# Nanobody substitutions against 5'-adenylylsulfate reductase-like 4

The target was the thioredoxin domain of *Arabidopsis thaliana* 5'-adenylylsulfate reductase-like 4.

Target sequence: GVESDERPRFVAVTEGDERWLQIALDMIHKNKCDYVALLFYASWCPFSRSFRPSFDVISSLYSSIPHFAIKESSIKPSTLSKYGVHGFPTLLLLNSTMRARYRGTRMLDSLVAFYSDVTG

Starting nanobody (numbered sequentially, not by an antibody scheme): QLQLVESGGGLVQAGGSLRLSCTASGRILLMGWFRQGPGKEREFVASIVSKIGRTYYADSVKGRFTISRDNAKNTLYLQMNSLKSEDTAVYYCAKITDVAGDDTELWVKAADVWGKGTRVTVSS

All structures and binding outcomes here were computed rather than measured.

## Leu106 to Asp

The predicted verdict on Leu106 to Asp was detrimental compared with the starting design, the first reference. Binder Leu106 had rested against target Arg106, and the candidate could not be placed confidently on the target. An aspartate can pair with arginine, but no such pair could be established here, and the leucine stayed.

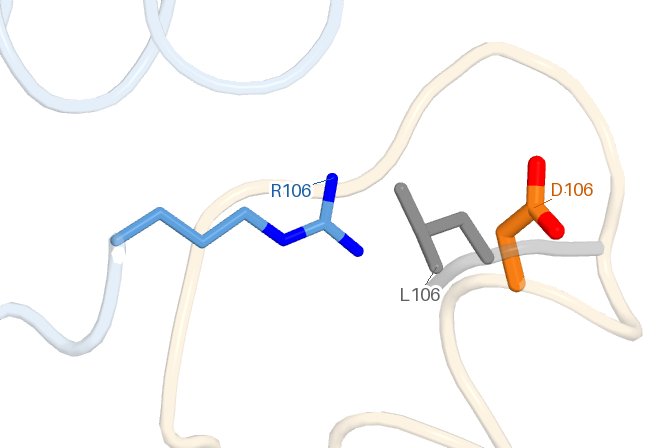
Binder Leu106 to Asp beside target Arg106, with the old side chain gray, the new one orange and target residues blue. Dashes in these pictures mark polar contacts in a single prediction; the discussion ignores those that don't recur across predictions.

## Leu29 to Lys

According to the prediction, Leu29 to Lys made the binder far worse at holding the target. The leucine had lain against target Leu61 and Leu108, and the candidate had no reliable binding orientation. Burying a charged amine between two leucines would be costly, which probably explained the result. The reference stood.

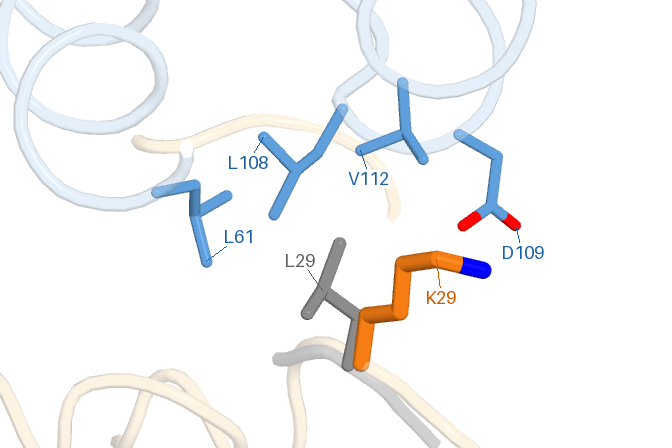
Binder Leu29 to Lys, with target Leu61, Leu108, Asp109 and Val112.

## Leu30 to Ile, Ile52 to Leu and Val99 to Tyr

In this model, Leu30 to Ile, Ile52 to Leu and Val99 to Tyr together appeared to leave binding much weaker. In the reference, binder Leu30 grazed target Leu108, binder Ile52 met target Ser60 and Leu61, and binder Val99 nestled against target Pro53, Ser54 and Val57. The candidate could not be positioned with confidence and was dropped. Tyrosine may have been too bulky for the valine's site, but no substitution was tested alone.

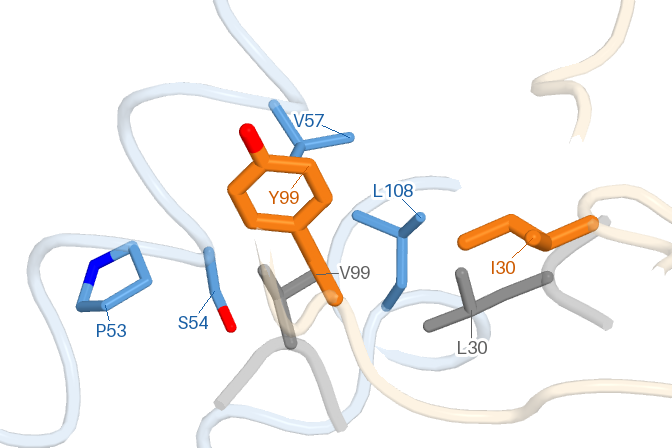
Binder Val99 to Tyr and Leu30 to Ile, with target Pro53, Ser54, Val57 and Leu108.

## Arg54 to Lys, Asp98 to Phe and Ala100 to Gly

With Arg54 to Lys, Asp98 to Phe and Ala100 to Gly, predicted affinity was flagged as sharply up, and this candidate became the reference. Binder Arg54 had leaned on target Val57 and hydrogen-bonded to target Ser60 and the Asp56 backbone, whereas lysine only brushed Val57. Binder Phe98 lay against target Arg106 and Met107, as aspartate had, without the salt bridge to Arg106. Glycine gave up alanine's faint contact with target Pro53.

Elsewhere, binder Leu30 and Val99 gained packing against target Leu108, and Val99 formed a backbone hydrogen bond to target Ser54. A closer fit may have outweighed the lost polar contacts, though this candidate alone could not show which substitution was responsible.

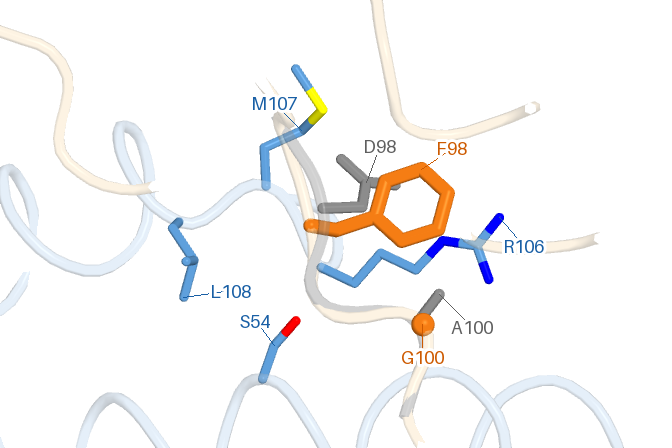
Binder Asp98 to Phe and Ala100 to Gly, with target Ser54, Arg106, Met107 and Leu108.

## Gly100 to Pro

The computed verdict on Gly100 to Pro was inconsequential. Glycine had no stable contact, and proline only skimmed target Pro53, suggesting that this side chain contributed little. The reference kept glycine.

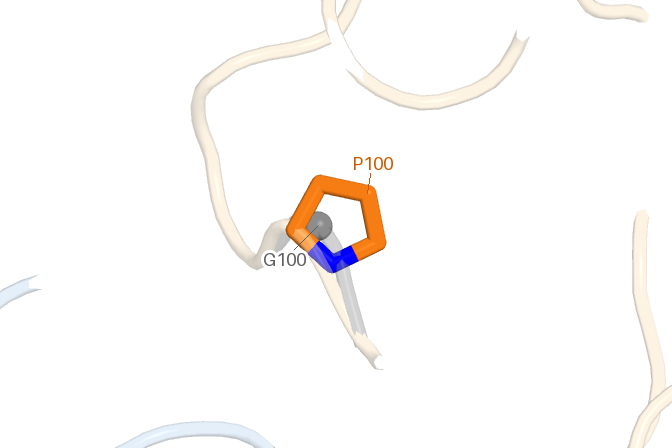
Binder Gly100 to Pro, with no target residue near enough to draw.

## Ser50 to Phe and Val99 to Thr

The prediction was that Ser50 to Phe with Val99 to Thr made the binder far worse at holding the target. Binder Ser50 had just reached target Leu61, while binder Val99 sat among target Pro53, Ser54, Val57 and Leu108. No trustworthy complex emerged, and neither substitution was kept. The ring may have crowded the interface, or threonine's hydroxyl may have suited the largely nonpolar site poorly.

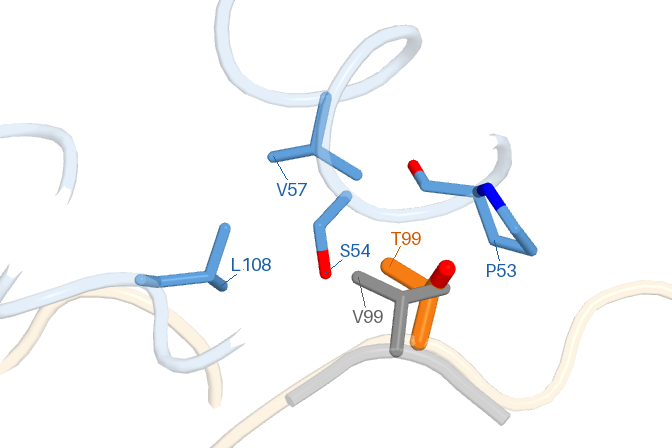
Binder Val99 to Thr, with target Pro53, Ser54, Val57 and Leu108.

## Lys95 to His

As modelled, Lys95 to His appeared to leave the binder no better or worse at binding the target. Lysine's salt bridge with target Asp109 gave way to a glancing contact, so that pair seemed to add little. The reference was unchanged.

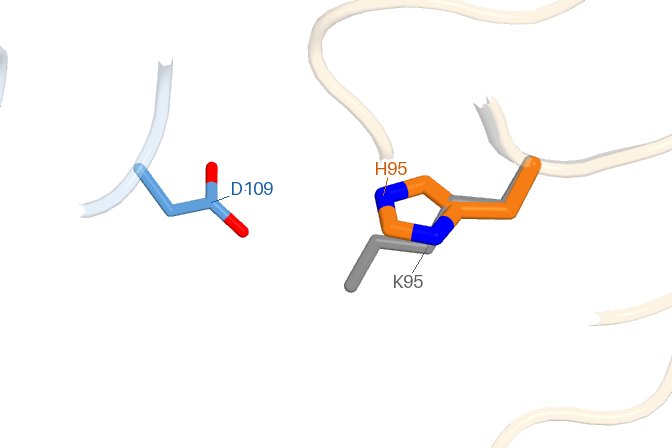
Binder Lys95 to His near target Asp109, with the old binder overlaid on the new pose.

## Leu29 to Ile and Lys54 to Ser

For Leu29 to Ile with Lys54 to Ser, expected affinity was down. Binder Ile29 still met target Leu108 but traded target Leu61 for Val112, and binder Ser54 made no lasting contact. Binder Ile52 also lost target Leu61, and binder Val99 lost its packing and hydrogen bond with target Ser54. Poorer coverage of that helix plausibly caused the decline, and both substitutions were discarded.

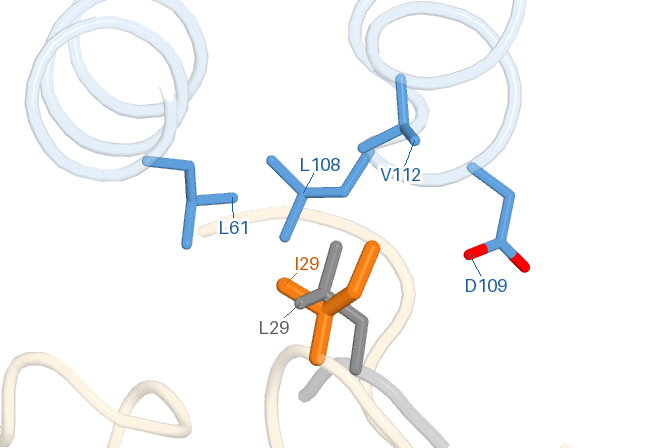
Binder Leu29 to Ile, with target Leu61, Leu108, Asp109 and Val112.

## Phe98 to Leu

The predicted verdict on Phe98 to Leu was strongly detrimental. Leucine reached target Arg106 but not Met107. Although binder Leu106 gained packing against target Arg106, binder Val99 lost target Leu108 and its hydrogen bond to target Ser54. The larger, flat ring may have helped seat its neighbour, and it was retained.

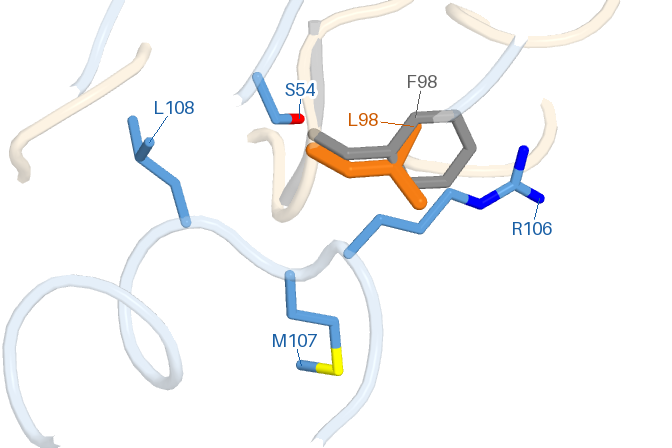
Binder Phe98 to Leu, with target Ser54, Arg106, Met107 and Leu108.

## Lys54 to Arg and Leu106 to Glu

According to the prediction, Lys54 to Arg with Leu106 to Glu made the binder better at holding the target, and both entered the reference. The restored arginine lay against target Phe10 and hydrogen-bonded to target Ser60. Binder Glu106 replaced a marginal contact with a salt bridge to target Arg106. Together these apparently outweighed binder Val99 losing its contacts with target Ser54 and Leu108. Glutamate's extra reach might explain the contrast with the earlier aspartate, but other positions differed too.

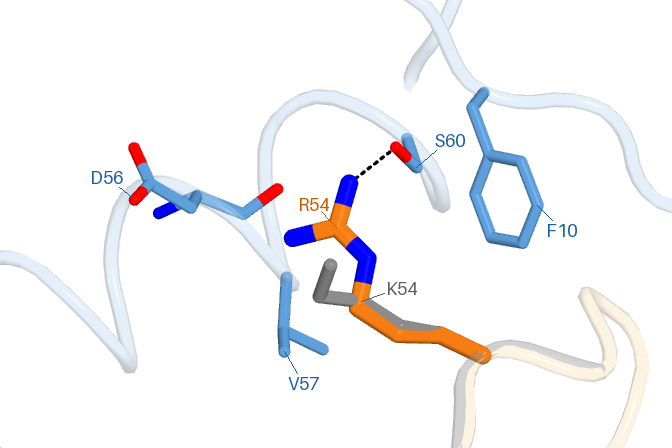
Binder Lys54 to Arg, with target Phe10, Asp56, Val57 and Ser60 and the old binder overlaid on the new pose.

## Phe98 to Asp

In this model, Phe98 to Asp appeared to leave the binder far worse at binding the target. Aspartate still lay against target Arg106 and added a salt bridge, and binder Lys109 no longer sat near that like charge. Binder Arg54, however, lost target Phe10. These mixed changes did not readily explain so large a drop. The ring stayed, and this isolated reversal suggested that it had contributed to the earlier three-substitution gain.

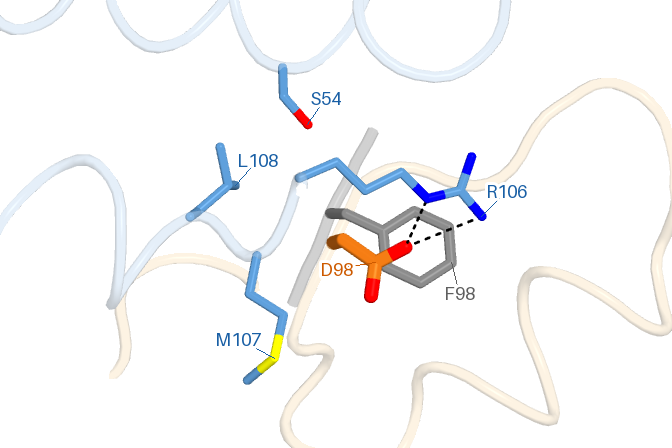
Binder Phe98 to Asp, with target Ser54, Arg106, Met107 and Leu108.

## Leu29 to Phe, Ile52 to Leu and Phe98 to Asp

With Leu29 to Phe, Ile52 to Leu and Phe98 to Asp, computed affinity was flagged as steeply down. The replaced residues had together covered target Ser60, Leu61, Arg106 and Leu108, and the candidate's placement was too uncertain to read. Aspartate alone had already been very costly, so the other two substitutions could not be judged. None was carried forward.

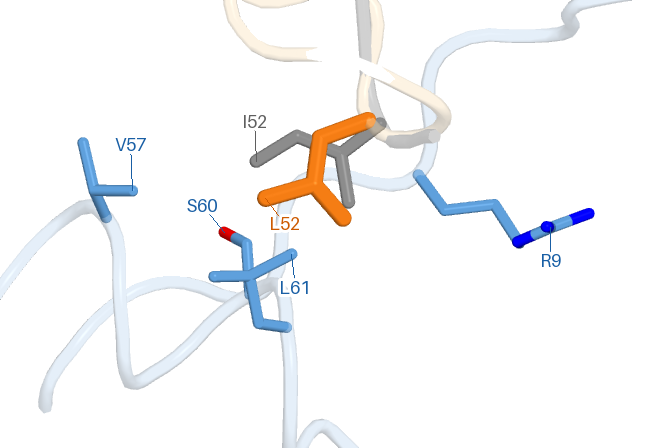
Binder Ile52 to Leu, with target Arg9, Val57, Ser60 and Leu61 and the candidate overlaid on the earlier design's pose.

## Ile52 to Met and Lys109 to Arg

The modelled verdict on Ile52 to Met with Lys109 to Arg was detrimental. Methionine preserved the contacts with target Ser60 and Leu61. Binder Lys109 had been close to the positive charge of target Arg106, while its replacement made no consistent contact. The contacts did not explain the decline, and the reference stood.

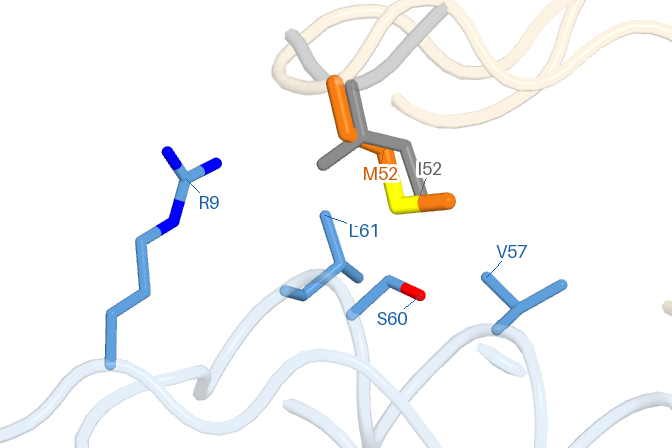
Binder Ile52 to Met, with target Arg9, Val57, Ser60 and Leu61.

## Phe98 to Leu and Val99 to Thr

By the prediction, Phe98 to Leu with Val99 to Thr made the binder much worse at holding the target. The ring had rested on target Arg106 and the valine on target Pro53, and the candidate yielded no dependable arrangement. Leucine had been damaging alone in an earlier reference, leaving threonine's share unknown. Neither was kept.

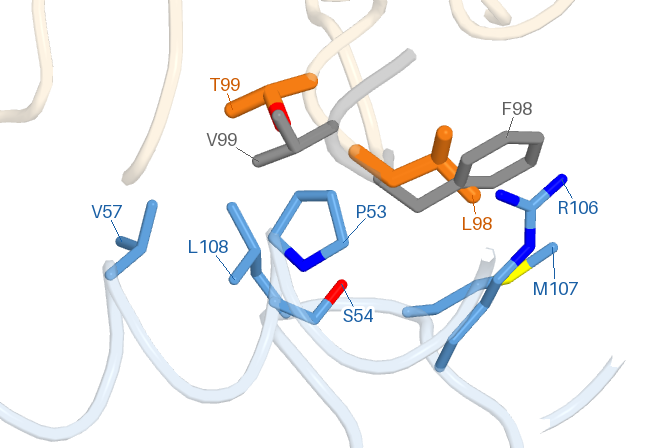
Binder Phe98 to Leu and Val99 to Thr, with target Pro53, Ser54, Val57, Arg106, Met107 and Leu108.

## Glu105 to Arg

In this model, Glu105 to Arg appeared to leave the binder better at binding the target, and the candidate became the reference. Neither side chain made a persistent target contact, but the binder shifted. Its Val99 regained packing against target Ser54 and Leu108 and the backbone hydrogen bond to Ser54, while its Arg54 lost the hydrogen bond to target Ser60. The benefit was therefore probably indirect.

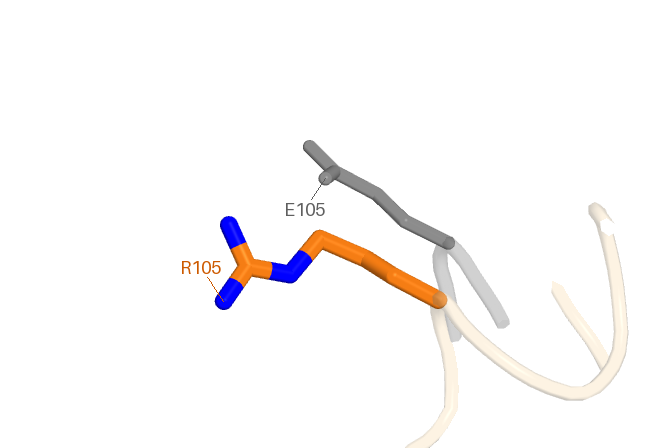
Binder Glu105 to Arg, with no target residue near enough to draw.

## Asp98 to Phe, Ala100 to Gly, Glu105 to Arg and Leu106 to Glu combined

The best design differed from the start by these four substitutions. It was predicted to bind far better, with a confidently modelled interface.

Final sequence: QLQLVESGGGLVQAGGSLRLSCTASGRILLMGWFRQGPGKEREFVASIVSKIGRTYYADSVKGRFTISRDNAKNTLYLQMNSLKSEDTAVYYCAKITFVGGDDTREWVKAADVWGKGTRVTVSS

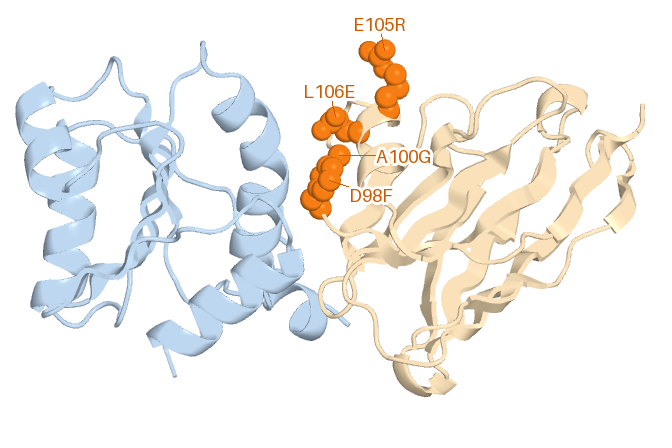
The whole final complex, with the target pale blue, the binder pale orange and side chains that differ from the start as orange spheres.

The predictions favored nonpolar coverage of target Val57, Leu61 and Leu108, supplied by binder Leu29, Leu30, Val49, Ile52 and Val99. They strongly preferred aromatic Phe98 over leucine or aspartate beside target Arg106 and Met107. Backbone hydrogen bonds linked binder Thr97 to target Leu108 and binder Val99 to target Ser54.

Among charged binder residues, Arg54 near target Phe10 and Glu106 opposite target Arg106 were favored as a pair, and Arg105 helped without steady contact. A salt bridge alone was a poor guide, since the one from binder Lys95 seemed dispensable.

The predictions argued against lysine at binder position 29, giving up the ring at 98 and, at least in the starting design, aspartate at 106. Less certainly, because these were tried only in combinations, they disfavored replacing Ile52 or putting bulky or polar side chains at 99.